The binder covered a largely hydrophobic surface of its target, a transcriptional coactivator p15/PC4 family protein from Bradyrhizobium. This surface ran from a group of beta strands onto the C-terminal helix, with lysines and arginines scattered around it and the target's N-terminal helix offering a further patch.

Target sequence: MTETARFNSRRSRQQRYREDALAGRLDVASDPAFATSPGDPLAEPRVVFQMWRGRQRTECIRLTISRLNGKAIGDLRIFFVTPTGHMQASKKGVAFSIEKLPDIRKALEKAEVIAIELDLIEAAP

Starting minibinder, 74 residues: EEEEKEKKFSFNFNFDFGDGYSGYEIAVPILILKFLASDSPMSERQFRRFLRAFARENGMSLSFVDYMVDEAFQ

Modelled complex:
């Protein structure tokens, strides 16, 4: 149990609430943690994009923005189609404050440059 | 739900990346998720090399990267 133990995932109460809300296990309309102001663009969670995995379309990666405790939270997560045809959030995802998004974008741009330098992707057609 | 379905993504993304993590630290698990969810022909070893290069260029802990990759590929 060394330096790597400091990065172990710790599931907070907020994280559990957010996961339950994305999965539809909470009545978010009555929970003060999910309260929004009139006219809030995040009064309902917003799906930013979605990309299906494989041809069977049983799983997808979905980026969602929602309001939690007054903060805008981004969540990139695997969703799967239940046997009844509904989408359900899985435990496999990353949540972050949207305030971090500009820095995350810069980091991903740098990662793309490195991937090109290592010939893992192509820069352009 | 079965543990077998989650072993492909054994790294659990139940992180709440509040104010204590940089965008670069948050980007690492995002890149891992993208790698695991894609049809990339890249091996785990090639992907780890890539993430370690990313960490070096951005002053990040290599042990952080190694931890995240180890958790993801268990």
């Amino acid at each position: 149990m060394t330096e790597t133990a400091r990065f172990n995932s710790r599931r907070s109460r907020q994280q559990r609430y957010r996961e339950d809300a994305l999965a539809g296990r909470l009545d978010v309309a009555s929970d003060p943690a999910f309260a929004t102001s009139p006219g809030d663009p995040l009064a309902e969670p917003r799906v930013v994009f979605q990309m299906w995995r494989g041809r069977q379309r049983t799983e997808c990666i979905r980026l969602t923005i929602s309001r939690l405790n007054g903060k805008a939270i981004g969540d990139l997560r695997i969703f799967f189609v239940t046997p009844t045809g509904h989408m359900q959030a899985s435990k496999k995802g990353v949540a972050f404050s949207i305030e971090k998004l500009p820095d995350i974008r810069k980091a991903l741009e740098k990662a793309e440059v490195i991937a090109i330098e290592l010939d893992l992707i192509e820069a352009a057609p | 739900e079965e543990e077998e379905k989650e072993k492909k993504f054994s790294f659990n993304f139940n992180f709440d990346f509040g104010d204590g993590y940089s965008g670069y630290e948050i980007a690492v698990p995002i890149l891992i998720l993208k790698f695991l969810a894609s049809d990339s022909p890249m091996s785990e070893r090639q992907f780890r090399r890539f993430l370690r290069a990313f960490a070096r260029e951005n002053g990040m802990s290599l042990s952080f990267v190694d931890y995240m990759v180890d958790e993801a590929f268990q």

All structures and outcomes were computed, not measured, so every statement about binding is a prediction from a modelled interface. Each step mutated the incumbent, meaning the best binder up to that point.

Step 1 changed S to E at position 63, and predicted binding stayed about the same. The serine, in the binder's fourth helix, had only grazed target E3, and the glutamate just as lightly brushed target T2 and T4. Binder E25 also came near the like charge of target E3. Position 63 seemed too peripheral for the added charge to matter, and the starting design remained the incumbent.

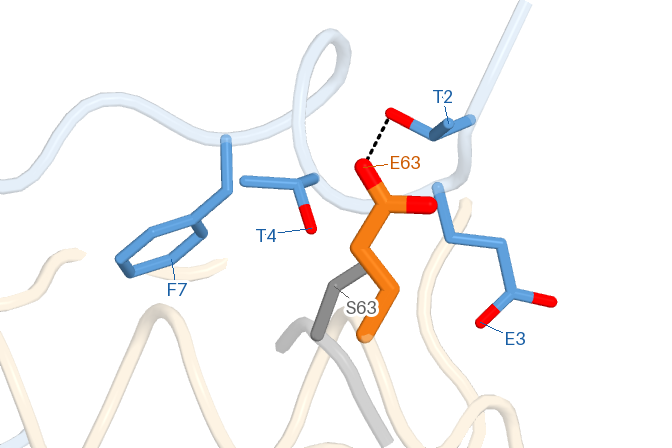
S to E at position 63, with the old side chain gray, the new one orange, and target T2, E3, T4 and F7 blue. Throughout, dashed lines are the polar contacts of just the one model drawn; the text counts only contacts that most of the models share.

Step 2 combined F to K at position 11 with Y to P at position 24, and predicted affinity was higher. Loop position 11 had no stable target contact with either residue. Early in the second helix, proline kept the tyrosine's packing against target A107 but gave up its packing and hydrogen bond with target K110, while binder D16 gained contact with target A95. Proline often suits the first turn of a helix, and lysine suits an exposed loop, so either could have helped. Both were carried forward.

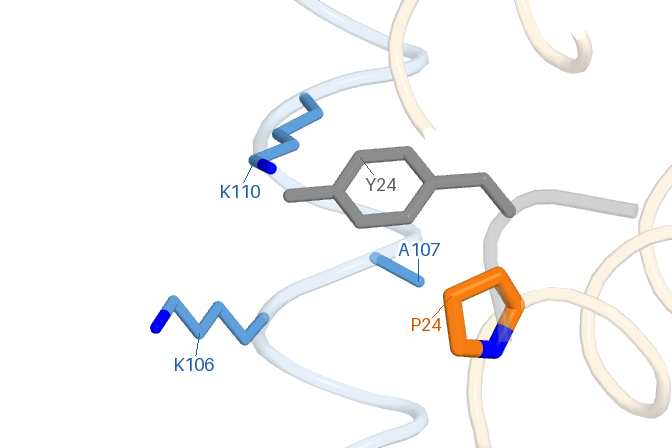
Y to P at position 24, beside target K106, A107 and K110.

In step 3, S to E at position 10 and N to Y at position 12 weakened the modelled interaction. Loop residue 10 traded a faint touch on target K92 for one on K91, and residue 12 made no lasting contact before or after. Binder L33 even gained packing against target I61, so the contacts did not explain the decline. Neither mutation was kept.

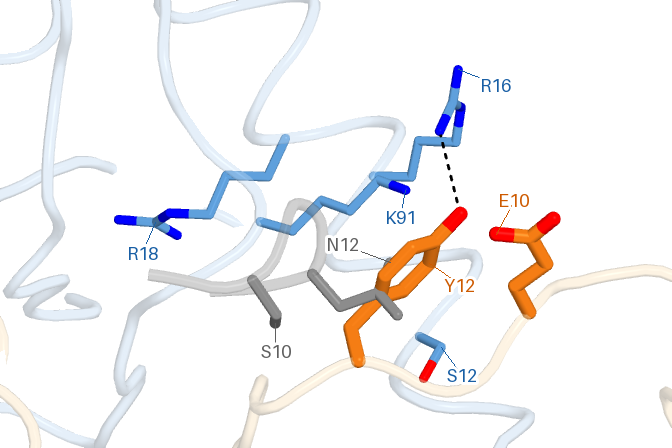
S to E at position 10 and N to Y at position 12, with target S12, R16, R18 and K91.

Step 4, L to S at position 31, made the binder far less likely to bind, by the model. From the second helix, the leucine had rested against L108 and A111 on the target's C-terminal helix. The variant could not be placed reliably on the target. A small polar serine probably left that hydrophobic patch poorly covered, and the leucine stayed.

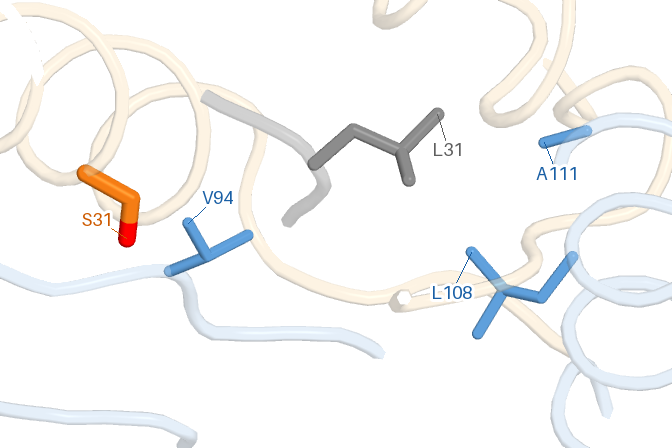
L to S at position 31, overlaid on the earlier pose near target V94, L108 and A111.

Step 5 changed Y to F at position 21, with little effect on predicted affinity. This loop residue hydrogen-bonded to target K100 through its backbone, so the bond survived removal of the hydroxyl. The phenylalanine also packed against target F7, without evident benefit, and the incumbent was unchanged.

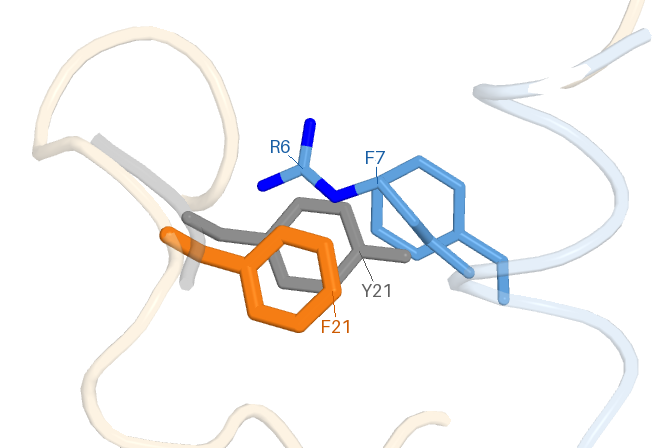
Y to F at position 21 near target R6 and F7, with the old binder overlaid on the new pose.

Step 6 paired F to W at position 17 with G to N at position 23, and predicted binding was much weaker. Binder F17, in a loop, had packed against target V94 and shared a backbone hydrogen bond with target A95. Binder G23, in the second helix, had lightly touched target D103, I104 and A107. Either larger residue may have crowded a close fit, but the variant had no dependable pose to show which. Both were discarded.

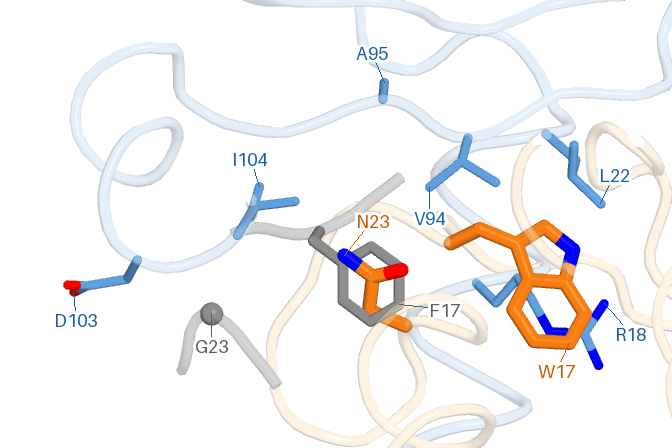
F to W at position 17 and G to N at position 23, overlaid on the earlier pose with target V94, A95, D103 and I104.

With G to I at position 23 and I to Y at position 30, step 7 gave far lower predicted affinity. Binder I30, in the second helix, had sat among target L76, V94, F96 and L108, bridging the strands and the helix. Tyrosine would bring bulk and a hydroxyl into that oily site, while isoleucine would need room that the glycine had not. Either could have been responsible, and the model left the variant's placement uncertain. The incumbent stood.

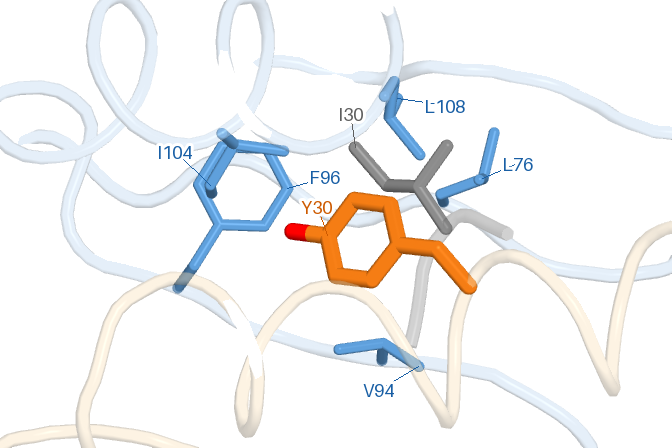
I to Y at position 30, among target L76, V94, F96, I104 and L108.

Step 8 introduced N to I at position 14 and L to R at position 31, and the modelled interaction got much weaker. On the binder's strand, N14 had hydrogen-bonded to target R77 and the backbone of target K91, which an isoleucine side chain cannot do. Arginine put a charge where leucine had met target L108 and A111. No convincing pose emerged, and both mutations were dropped. Step 4 made position 31 a suspect, without clearing position 14.

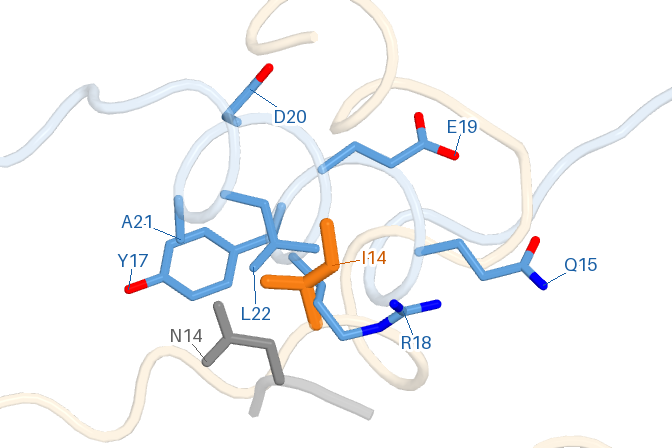
N to I at position 14, overlaid on the earlier pose with target residues including Q15, Y17, R18 and E19.

Step 9 changed F to L at position 50, and predicted binding was stronger. In the binder's third helix, the phenylalanine had contacted target A111, I114, A115 and L120, whereas leucine kept only I114 and A115. The smaller hydrophobic side chain may have fitted more comfortably against the target helix, although the contacts alone did not show why. This variant became the incumbent.

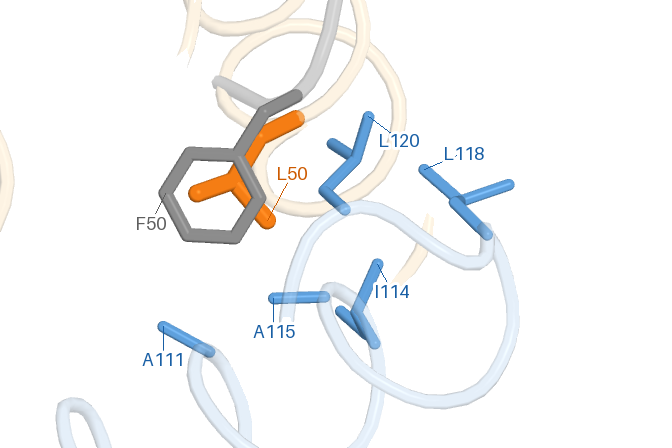
F to L at position 50 near target A111, I114, A115 and L120, with the old binder overlaid on the new pose.

Step 10 joined Y to F at position 21 with L to F at position 33, making the binder more likely to bind, by the model. In the second helix, L33 had reached target L76 and I78; the new ring also covered target I61, R77 and G93. Binder F21 lost the tyrosine's hydrogen bond to the backbone of target E3 but added packing on target F7, and the backbone of binder G20 bonded to target R6. Since the position 21 mutation had been neutral on an earlier incumbent, broader coverage of the strands was the likelier cause. Both mutations were kept.

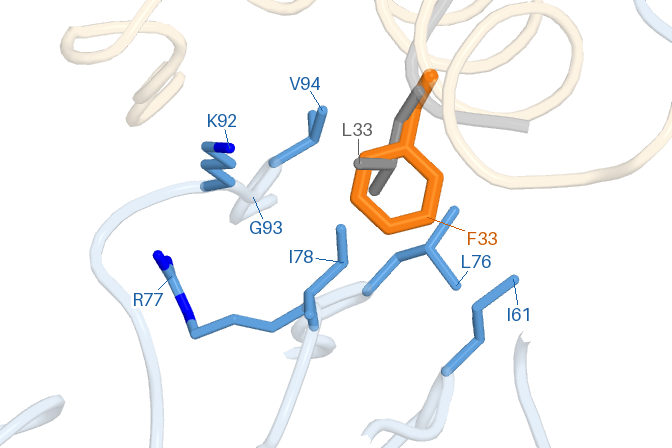
L to F at position 33, against target I61, L76, R77, I78 and G93.

In step 11, L to Y at position 31 and F to M at position 33 lowered predicted affinity sharply. Both new side chains met the same target residues as their predecessors. Elsewhere, some contacts formed while others vanished, including binder F15's packing on target V94 and the hydrogen bond from binder A37's backbone to target R53. Tyrosine may have been too bulky beside target L108 and A111, or flexible methionine a poor substitute for a flat ring. Neither was adopted.

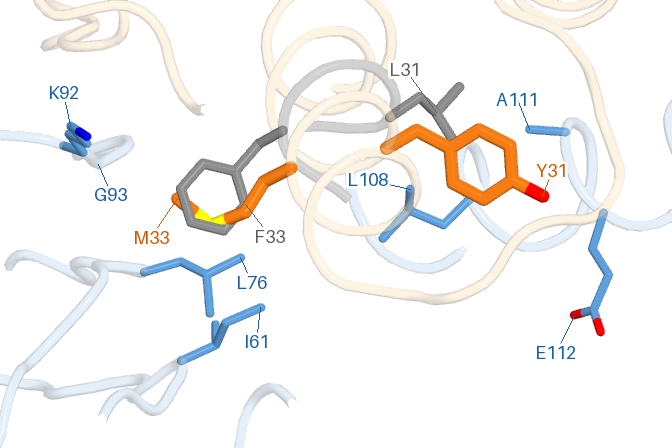
L to Y at position 31 and F to M at position 33, with target I61, L76, G93, L108 and A111.

Step 12 brought F to Y at position 15 and L to M at position 36, and the modelled interaction got stronger. Strand residue 15 kept its backbone pairing with target G93 and A95, while its packing moved from target V94 to F7. In the second helix, residue 36 lost its backbone hydrogen bond to target R53 and now only skimmed it. The backbone of binder F9 gained a bond to target K92. These trades did not single out either mutation, and both entered the incumbent.

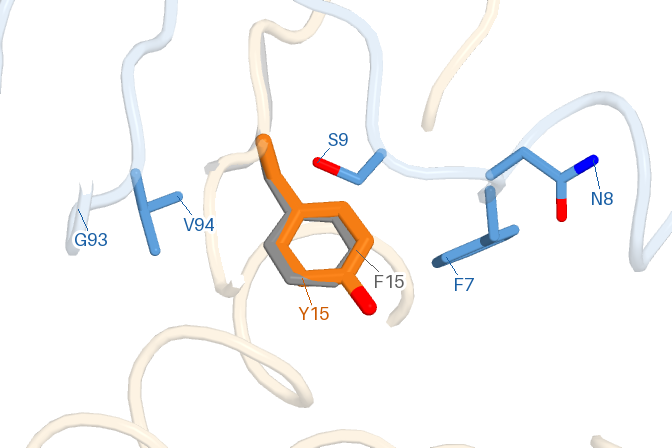
F to Y at position 15, near target F7, N8, G93 and V94.

Step 13 tried N to L at position 12 with F to Y at position 64, and predicted binding was weaker. Residue 12 still had no settled partner. In the fourth helix, F64 had lain against target E3, T4 and F7, but tyrosine retained only E3. Binder F9 also lost its backbone bond to target K92, so a disturbed loop around position 12 was another possible cause. The pair was set aside.

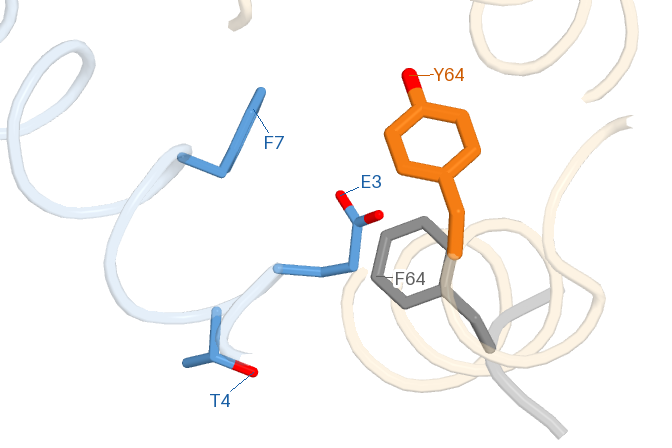
F to Y at position 64, beside target E3, T4 and F7.

Step 14 tried N to H at position 12 with F to R at position 64, and predicted affinity hardly moved. Histidine, like asparagine, found no regular target contact. Arginine replaced the ring's packing with glancing touches on target A5 and F7. That suggested the packing was dispensable, and that its loss alone did not explain step 13. The incumbent was retained.

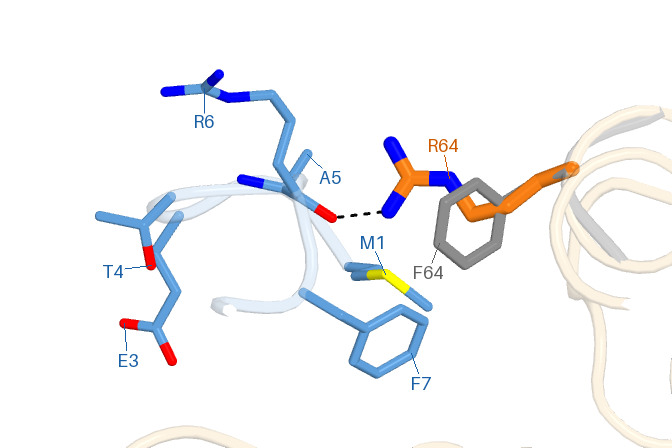
F to R at position 64, beside target E3, T4, A5 and F7.

After F to I at position 33 and A to V at position 37 in step 15, the binder was less likely to bind, by the model. Isoleucine lost the ring's contacts with target L76 and R77. Valine, one helical turn along, kept the alanine's contacts and added packing on target R53. Binder F13 and I30 stopped packing against target V94 and F96, respectively. Thinner coverage of the strands may have been the cost, though both new residues were also beta-branched, a shape less suited to helices. Neither was carried forward.

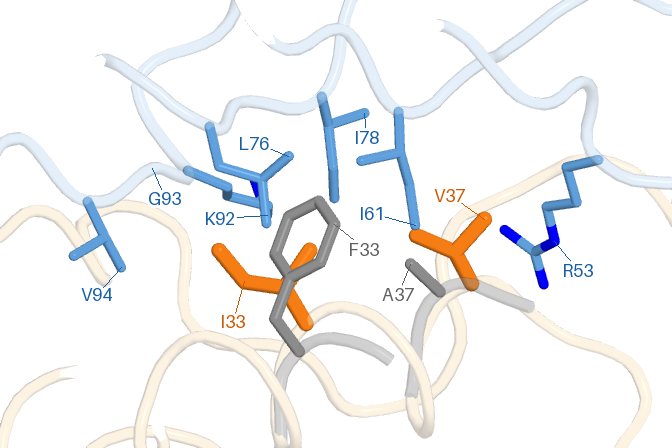
F to I at position 33 and A to V at position 37, with target R53, I61, L76 and I78.

Step 16 combined E to Q at position 25 with F to L at position 33, and predicted affinity was lower. From the second helix, E25 had formed a salt bridge with target R6 and packed against target F7; neutral glutamine did neither. Leucine fell short of target R77 and G93. The lost charge pair and the smaller hydrophobic surface were both plausible causes, and the incumbent kept E25 and F33.

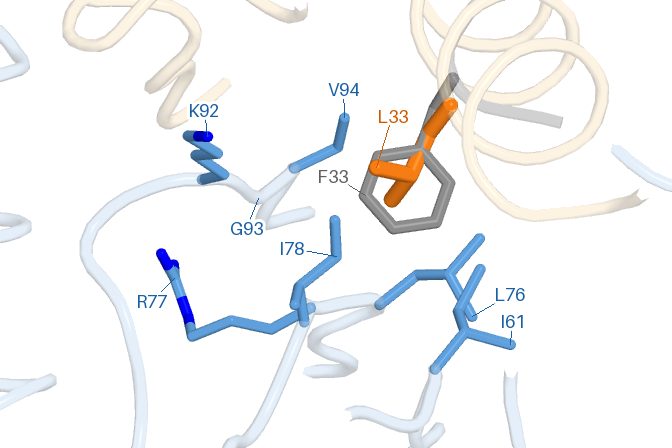
F to L at position 33, against target I61, L76, R77, I78 and G93.

Step 17, F to D at position 64, left the modelled interaction about as strong as before. Aspartate exchanged packing on target E3, T4 and F7 for a hydrogen bond to T4, and binder D16 gained one to target S12. This single mutation supported the inference that position 64 did not need an aromatic ring, but it did not displace the incumbent.

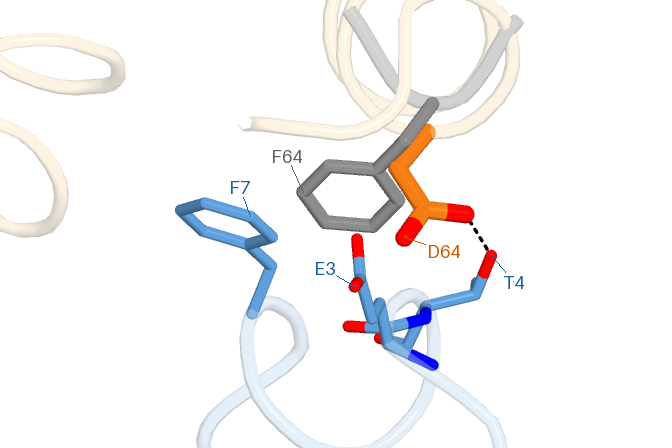
F to D at position 64, beside target E3, T4 and F7.

Step 18 paired K to R at position 11 with A to P at position 27, and predicted binding became far weaker. Binder K11 had only brushed target K91 and K92, whereas binder A27 had packed against target L108. The model could not settle on a pose. Proline was the likelier cause, since position 27 lay deeper in the second helix than position 24, where it would disrupt backbone hydrogen bonding. Both mutations were rejected.

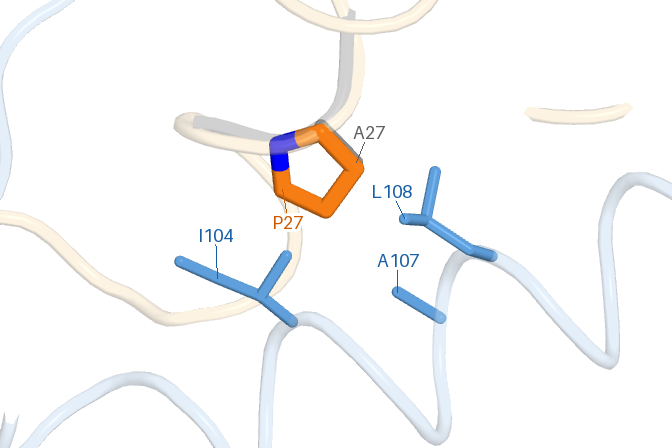
A to P at position 27, near target I104, A107 and L108.

Step 19 changed F to E at position 9, and the modelled interaction weakened. The loop phenylalanine had packed against target I78 and K92, with its backbone bonded to K92. Glutamate held no persistent contact, despite that lysine's opposite charge, and binder M68 lost its packing on target F7. The ring had probably helped anchor the loop, and it was retained.

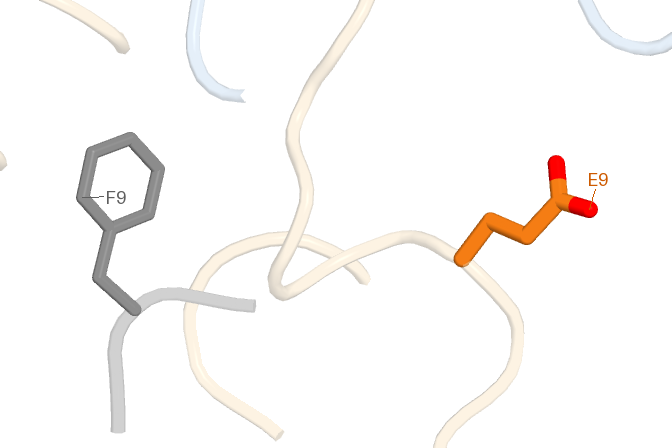
F to E at position 9, with the old binder overlaid on the new pose.

The best design overall was the incumbent from step 12, with far stronger predicted binding than the start. It carried the new binder residues K11, Y15, F21, P24, F33, M36 and L50.

Final sequence: EEEEKEKKFSKNFNYDFGDGFSGPEIAVPILIFKFMASDSPMSERQFRRLLRAFARENGMSLSFVDYMVDEAFQ

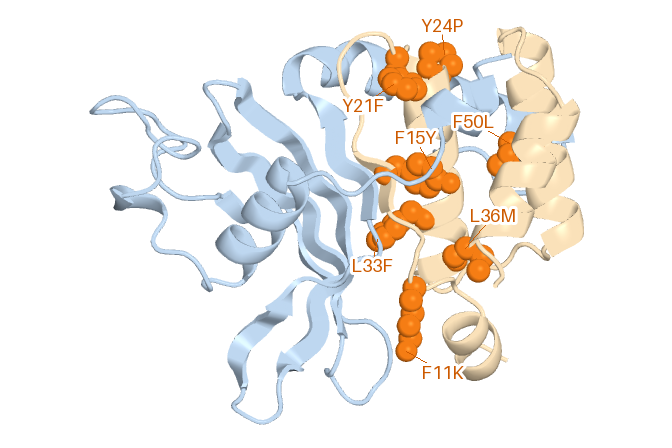
The whole final complex, with the target pale blue, the binder pale orange and side chains that differ from the start as orange spheres.

Against this target, the predictions favored a hydrophobic second helix spanning the strands and the C-terminal helix. Binder F33 spread a ring over target I61, L76 and I78, and every variant that replaced it fared worse, though always alongside another mutation. Binder A27, I30 and L31 supplied aliphatic contacts around target L108, with the clearest evidence for L31. At binder position 50, leucine was preferred to phenylalanine against target I114 and A115.

Around that core, the favored design had a hydrophobic anchor at binder F9 and backbone pairing from binder residues 13, 15 and 17 to target G93 and A95. It also offered polar partners to basic residues, including binder N14 for target R77 and binder E25 for target R6, although neither was tested alone. Binder positions 63 and 64 tolerated charge. The predictions argued against serine at position 31 and glutamate at position 9 and, less certainly because the mutations came in pairs, against added bulk at positions 17, 23, 30 and 31, charge at position 31, and proline inside the second helix at position 27.